# Mutating a minibinder against a plant glycine–tRNA ligase

The target was glycine–tRNA ligase from a flowering plant, the enzyme that attaches glycine to its tRNA. The sequence used may be a single domain.

Target sequence: MLEVDCPCVTPEVVLKASGHVEKFTDLMVKDEKTGTCYRADHLLKDFCKEKLEKDLALPQEKADEFKRILAILDDFSAEELGAKIKEYGIVAPDTKNSLSDPYPFNLMFQTSIGPTGLSVG

Starting 80-residue binder: GRYTFTLAMNFLGDDGSEKEIEATFEADDEDELKEQILDFLKEHMSKSEAKAFLSVLEDHGNSPSIQLLIDVIKKFLKEN

In silico complex, binder last:
């Protein structure tokens, strides 16, 4: 019967637990002339919000449409985002140039801060 | 003490090429780690690419790793 704090049993598990892996994918569009990148979902979201907040002549039918988009935006595929961007004529905010089709920005990182101090205290 | 940070990214660069960036950084303290990452970003990312990176980080929570990267990218954008 041995003590539970044996380093040879726990060190690998502790290092893996302390090395949290974070992974994200977001959909982007690119200014086709300058190459400037924008979040595709943010452009659509901002367009819908601006219309709802600032277009005093917005028909109720369009208001309902934009509210529905905002409600389900997180579930949009790249194809759905691209289709809406084209439908609404959304362009690069800084230049008014046309935008690419949406594409993924994939991000992964892992941090590890030295030994967790198991045997060192 | 040693800090180890691994970063991997896949995105479409300003020139239209697919970029894959992978790097591992080791440093004795957090400030040294941040400087290594900053130098790496200066060599591998444009200002607009870094703004995209920042927008991704700011939407995805508040972990220490996310905050460290946010700090570095903001410094990169301020200096360039």
């Amino acid at each position: 019967m041995l003590e539970v704090d044996c380093p040879c049993v726990t060190p690998e598990v502790v290092l893996k637990a302390s090395g949290h892996v974070e992974k994200f994918t977001d959909l982007m569009v690119k200014d086709e002339k300058t190459g400037t990148c924008y979040r595709a979902d943010h452009l659509l979201k901002d367009f819908c919000k601006e219309k709802l907040e600032k277009d005093l002549a917005l028909p109720q039918e369009k208001a309902d449409e934009f509210k529905r988009i905002l409600a389900i935006l997180d579930d949009f595929s790249a194809e759905e985002l691209g289709a809406k961007i084209k439908e609404y004529g959304i362009v690069a905010p800084d230049t008014k140039n046309s935008l690419s089709d949406p594409y993924p920005f994939n991000l992964m990182f892992q941090t590890s801060i030295g030994p967790t101090g198991l045997s060192v205290g | 003490g040693r800090y180890t940070f691994t970063l991997a990214m896949n995105f479409l660069g300003d020139d239209g090429s697919e970029k894959e960036i992978e790097a591992t950084f080791e440093a004795d303290d957090e400030d040294e780690l941040k400087e290594q990452i900053l130098d790496f970003l200066k060599e591998h990312m444009s200002k607009s690419e870094a703004k995209a990176f920042l927008s991704v980080l700011e939407d995805h929570g508040n972990s220490p790793s996310i905050q460290l990267l946010i700090d570095v990218i903001k410094k990169f954008l301020k200096e360039n």

The site centered on an exposed target strand containing Phe105, Leu107 and Phe109, with charged residues nearby. The binder's first strand paired with it, and its second and third helices lay alongside. All structures and effects here came from a predictive model, not measurement, and real binding may differ.

Every mutation was made in the binder, starting from the best design so far.

## p.Phe5Leu/p.Ala8Glu

Phe5 lay against target Phe109 and Thr111, and Ala8 made a backbone hydrogen bond with target Met108. In the mutant, the predicted interaction was preserved, and the starting design stayed. Leu5 lost the Phe109 contact, while Glu8 kept its bond and added contact with Met108. Strand pairing uses backbone atoms, so it can survive a change of side chain.

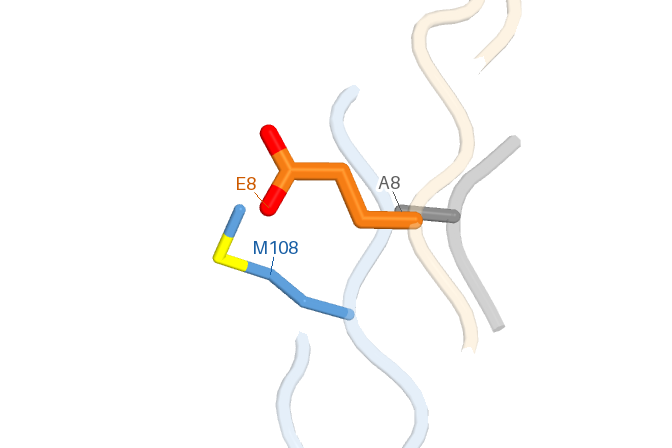
Binder p.Ala8Glu beside target Met108, with the old side chain gray, the new one orange and target residues blue. The close-ups each come from a single predicted structure, whose polar contacts are dashed; only those that persist from model to model count as bonds in the text.

## p.Leu7Gln/p.Phe53Lys

Leu7 grazed target residues 107–109, while Phe53 covered target Phe105 and Leu107. This pair was predicted to make the binder stick less tightly and was dropped. Gln7 reached Phe109, but Lys53 lost Leu107 and the pose shifted. A charge on this hydrophobic patch may have been costly.

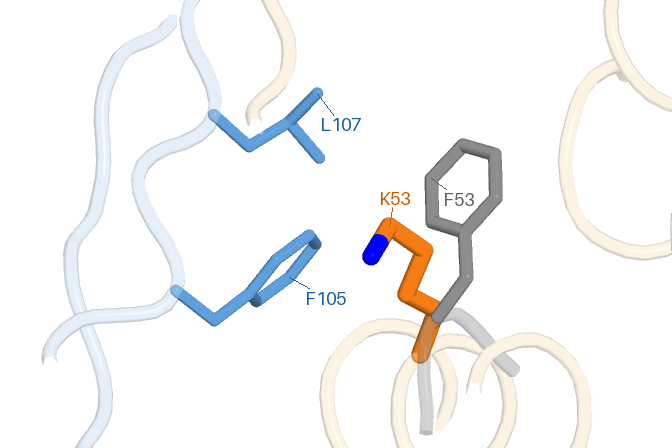
Binder p.Phe53Lys with target Phe105 and Leu107.

## p.Asp14Ser/p.Leu69Met

Asp14, in a loop, brushed target Lys30 and Gly35, and Leu69 rested on target Phe109. Computed affinity roughly matched the best design so far, which was retained. Both replacements kept those contacts, methionine presumably serving as another flexible hydrophobic side chain.

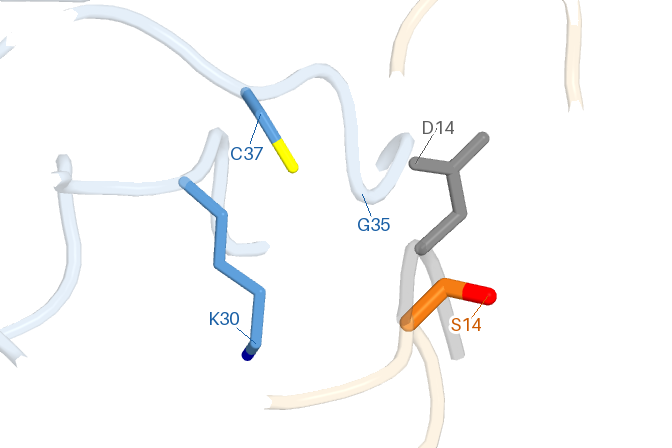
Binder p.Asp14Ser near target Lys30, Gly35 and Cys37.

## p.Asp14Tyr/p.Ser63Tyr

Asp14 sat at the interface's rim, and Ser63 hydrogen-bonded to target Glu22. There was reason to expect weaker binding from this mutant, and it was discarded. The model could not place it reliably, so its contacts offered no explanation, although two bulky rings in loops may have been hard to accommodate.

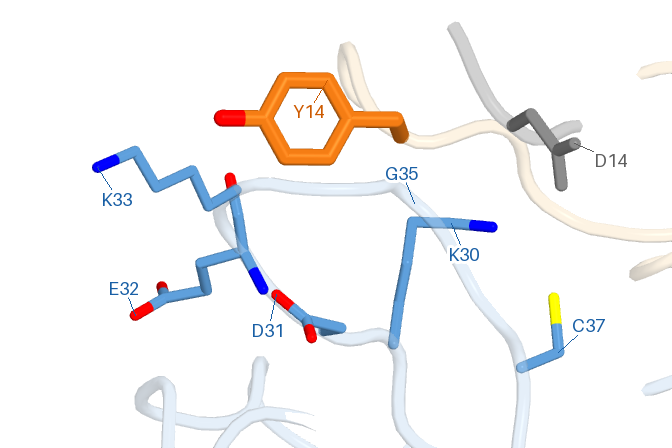
Binder p.Asp14Tyr, laid onto the earlier design's pose, near target Lys30, Asp31, Glu32 and Lys33.

## p.Ser48Leu/p.Ser65Thr

Ser48 skimmed target residues 35–37, while Ser65 touched target Phe109 and hydrogen-bonded to Thr111. Versus the best design so far, the mutant was predicted to be the stronger binder, and it took over. Leu48 settled against Gly35, and Thr65 against Phe109 and Thr111. Extra nonpolar surface at either position could explain the gain.

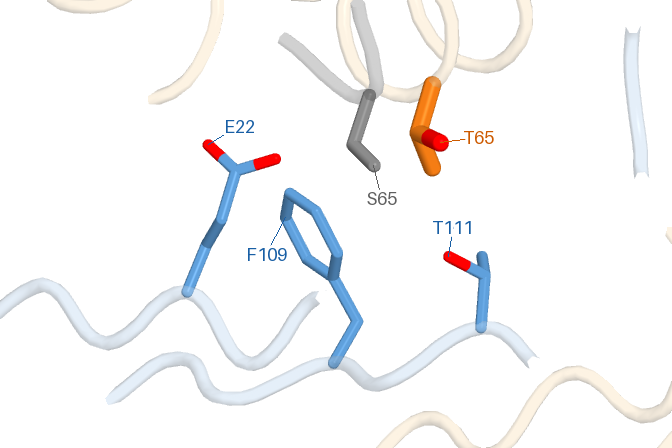
Binder p.Ser65Thr with target Glu22, Phe109 and Thr111.

## p.Met9Ile/p.Glu30Tyr

Met9 spanned target Phe105 and Leu107, whereas Glu30 had no steady partner. When these mutations were introduced, the modelled complex was weaker, so neither was kept. Tyr30 found target Pro11, Glu12 and Leu15, but Ile9 lost Leu107. The shorter, branched isoleucine perhaps lacked methionine's reach.

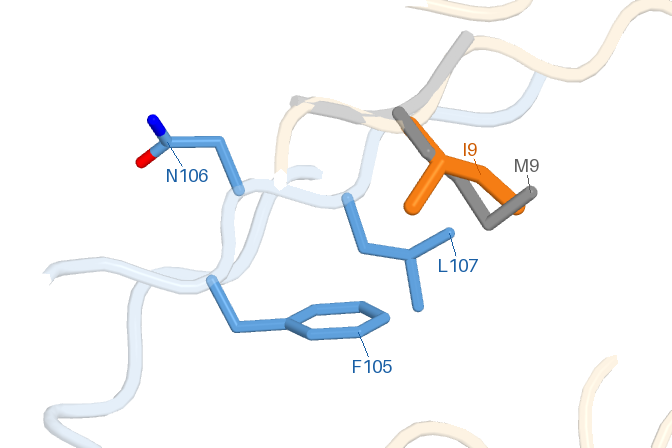
Binder p.Met9Ile with target Phe105, Asn106 and Leu107, the old binder laid onto the new pose.

## p.Leu7Ala/p.Asp59Ser

Leu7 had only glancing contacts. Asp59 formed a salt bridge with target Arg39 and a hydrogen bond with His42, despite lying near the like-charged Asp26. The predicted interaction was weakened, and the mutant was set aside. Ala7 touched target Phe109, and Ser59 made only a hydrogen bond to Arg39. Losing the charge pair was one plausible cause.

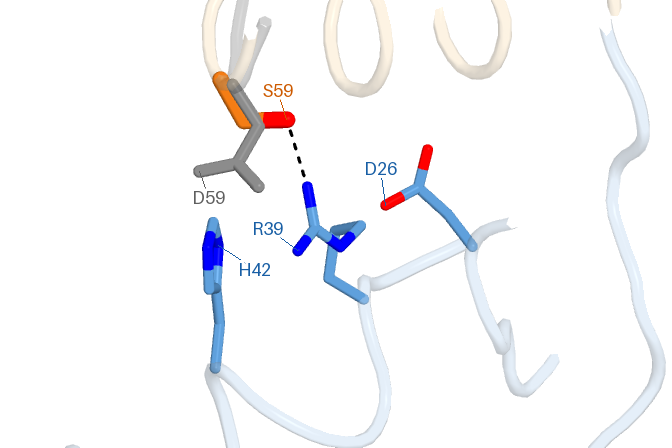
Binder p.Asp59Ser with target Asp26, Arg39 and His42.

## p.Ser55Ile/p.Ile66Thr

Ser55 just reached target Met28, and Ile66 lay against target Glu22, Phe24 and Phe109. Put simply, the mutant was expected to stick more tightly, and it became the best design so far. Ile55 touched the target only lightly, Thr66 hydrogen-bonded to Glu22, and binder Leu57 gained contact with Phe109. A hydroxyl may suit the neighboring carboxylate, though neither mutation was tested alone.

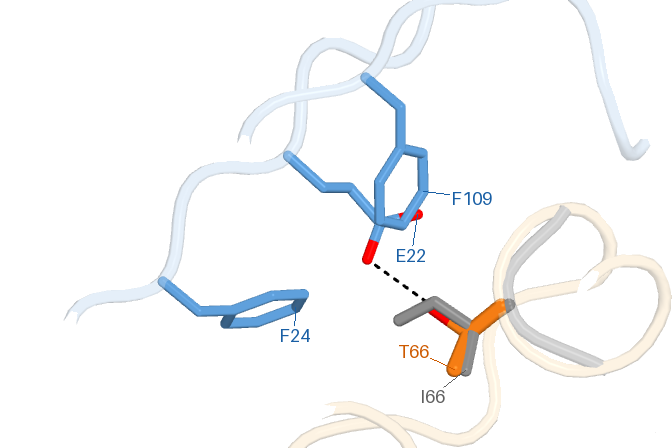
Binder p.Ile66Thr with target Glu22, Phe24 and Phe109, the old binder laid onto the new pose.

## p.Leu12Glu/p.Asp29Ser

Leu12 leaned on target Lys30 and Tyr103, with a backbone hydrogen bond to Lys30. Asp29 had no stable target contact. Predicted affinity fell sharply, and the pair was rejected. The pose moved, Glu12 lost both partners, and backbone bonds to target Gln110, Ser112 and Gly114 disappeared. Disrupted strand pairing probably mattered, but the contacts did not reveal which mutation triggered it.

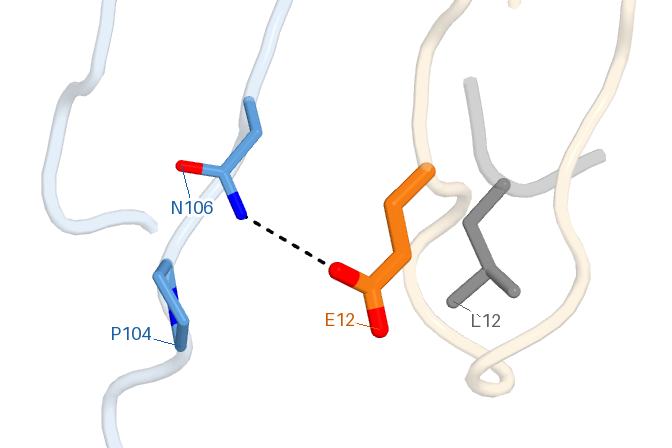
Binder p.Leu12Glu with target Pro104 and Asn106, the old binder laid onto the new pose.

## p.Leu7Tyr/p.Asp28Asn

Leu7 lightly brushed the target strand, and loop residue Asp28 made no lasting contact. The model pointed to much weaker binding, so neither mutation was adopted. Tyr7 met target Phe109, and binder Asn10 lost a hydrogen bond to target Asn106, which hardly explained so large a drop. Like the other Leu7 replacements, it may have disturbed the binder's own fold.

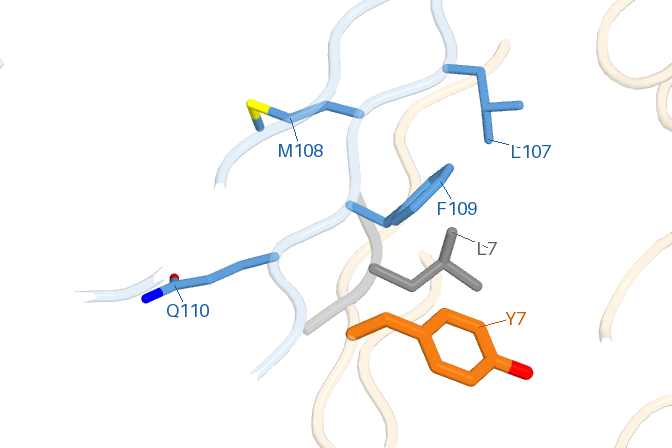
Binder p.Leu7Tyr with target Leu107, Met108, Phe109 and Gln110.

## p.Tyr3His/p.Leu12Glu

Tyr3 grazed target Thr111 and Ser112, while Leu12 lay against target Lys30 and Tyr103. The mutant was predicted to be about as good a binder as the best design so far, which stayed. His3 touched target Ile113, and Glu12 kept leucine's contacts while adding a salt bridge to Lys30. Glutamate could evidently fit here, so the earlier drop may have depended on p.Asp29Ser.

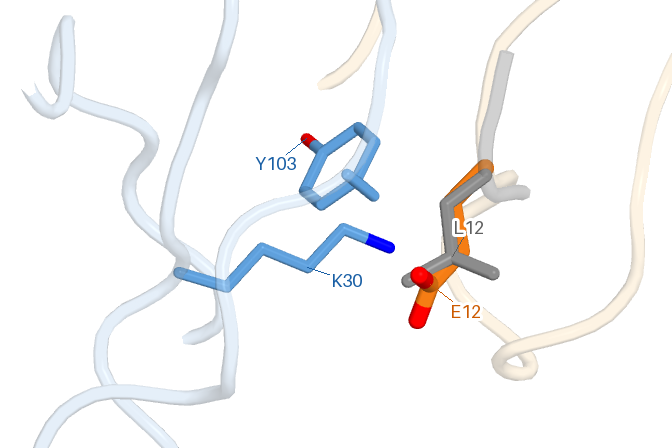
Binder p.Leu12Glu with target Lys30 and Tyr103.

## p.Arg2Tyr/p.Val56His

Arg2 made a backbone hydrogen bond with target Gly114, and Val56 nestled among target Asp26, Met28 and Phe105. With these mutations the modelled complex was far weaker, and they were dropped. Tyr2 kept its bond, and His56 added hydrogen bonds to target Asp26 and the Phe24 backbone. However, binder Leu57 lost target Phe109, suggesting that the larger, polar histidine crowded the helix.

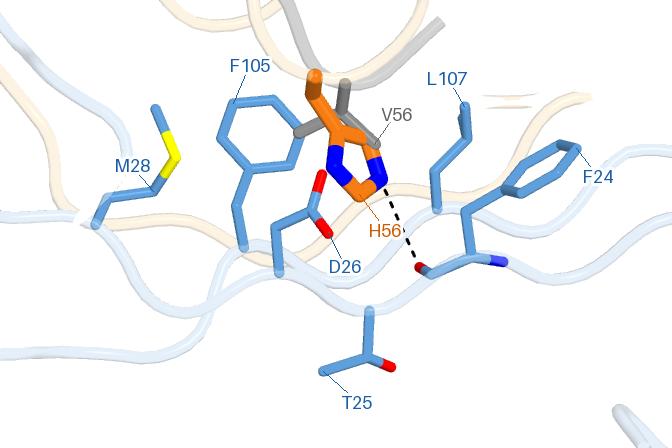
Binder p.Val56His among target Phe24, Asp26, Met28, Phe105 and Leu107.

## p.Arg2Lys/p.Asp14His

Arg2 bonded through its backbone to target Gly114, and Asp14 skimmed target Lys30. The predicted interaction was greatly weakened, leaving the best design so far unchanged. Lys2 lost the Gly114 bond, and His14 formed a backbone bond to Lys30 as binder Leu12 lost its hold there. Both ends of the paired strand may have loosened.

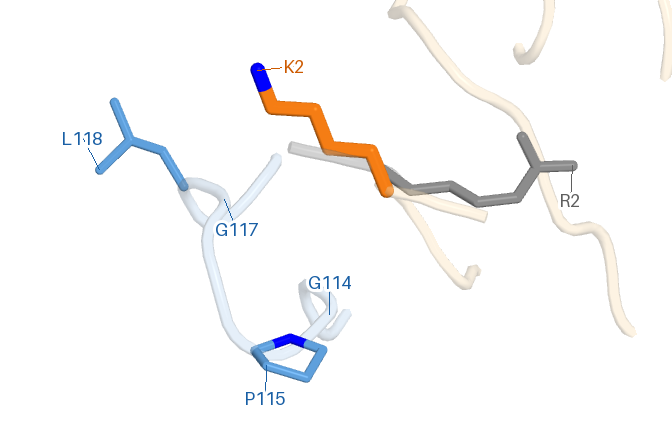
Binder p.Arg2Lys near target Gly114, Pro115, Gly117 and Leu118.

## p.Phe5Leu/p.Glu20Val

Phe5 rested on target Phe109 and Thr111, while Glu20, in the second strand, had no steady target contact. The mutant was expected to stick more tightly and became the best design so far. Leu5 kept both partners, and Val20 stayed off the interface. The contacts explained little, but valine favors strands and may have steadied the binder's sheet.

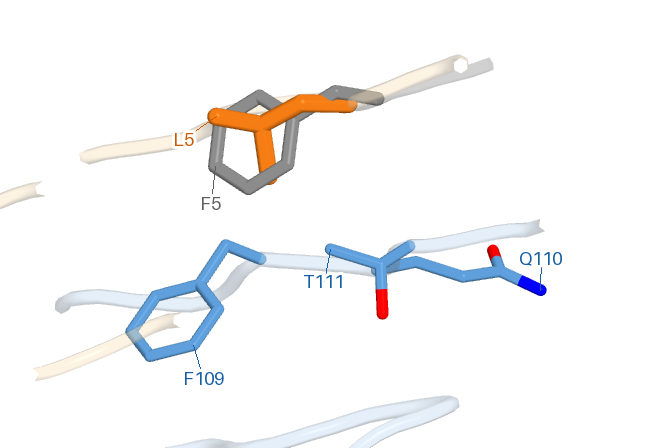
Binder p.Phe5Leu with target Phe109, Gln110 and Thr111.

## p.Ala8Glu/p.Phe53Leu

Ala8 paired with the backbone of target Met108, and Phe53 covered target Phe105 and Leu107. Computed affinity was about level with the best design so far, so the pair was not carried forward. Glu8 again added contact with Met108, and Leu53 retained both partners, suggesting that position 53 needed hydrophobic character more than a ring.

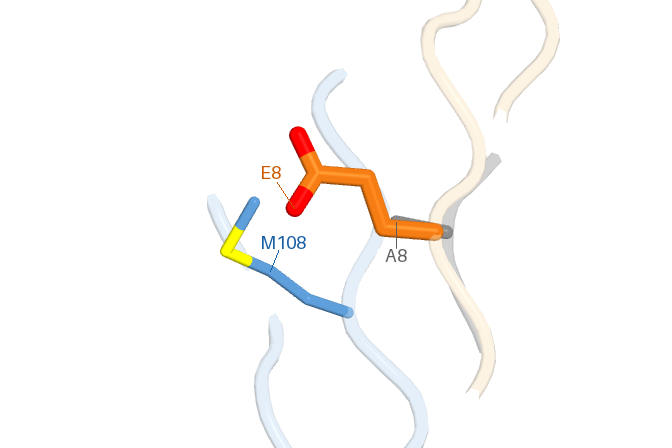
Binder p.Ala8Glu beside target Met108.

## p.Phe53Trp/p.Leu69Phe

Phe53 sat on target Phe105 and Leu107, and Leu69 on target Phe109. There was reason to expect much weaker binding, and the mutant was discarded. Both larger rings kept those partners, but binder Leu12 lost side-chain contact with target Lys30, as did binder Ile55 with target Arg39. Extra bulk at either position may have strained the fit.

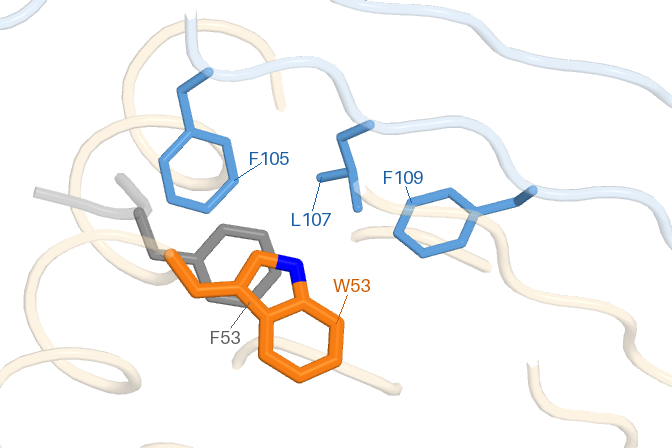
Binder p.Phe53Trp with target Phe105, Leu107 and Phe109.

## The resulting design

The overall best carried p.Phe5Leu/p.Glu20Val/p.Ser48Leu/p.Ser55Ile/p.Ser65Thr/p.Ile66Thr. It was predicted to bind far better than the start, with a confidently modelled interface.

Final sequence: GRYTLTLAMNFLGDDGSEKVIEATFEADDEDELKEQILDFLKEHMSKLEAKAFLIVLEDHGNSPTTQLLIDVIKKFLKEN

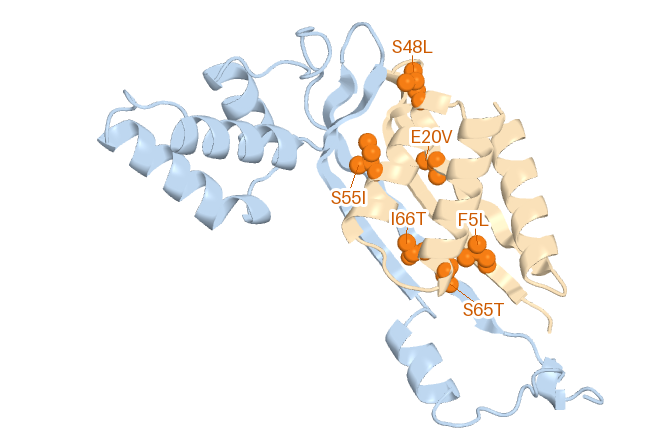
The final complex, with the target pale blue, the binder pale orange and side chains that differ from the start as orange spheres.

## What this target wants from a binder

The predictions favored an intact strand pairing, with backbone bonds from binder positions 2, 4, 6, 8 and 10 to target Gly114, Ser112, Gln110, Met108 and Asn106. Beside it, target Phe105, Leu107 and Phe109 were best covered by hydrophobic side chains of moderate size: binder Leu5, Met9, Phe11, Phe53 or Leu53, Val56, Leu57 and Leu69.

Around that patch, the favored design matched polar partners. Binder Asp59 paired with target Arg39, His60 with target Asp26, and Ser63 and Thr66 with target Glu22. Binder Leu12, Leu48, Ile55 and Thr65 supplied nonpolar contact at the edges.

Because mutations came in pairs, individual blame remained uncertain. Still, the predictions argued against lysine or tryptophan at binder position 53, histidine at 56, isoleucine at 9, rings at 14, and replacing Arg2, Leu7 or Asp59. Added contacts alone were a poor guide, since several mutants gained them while losing predicted affinity.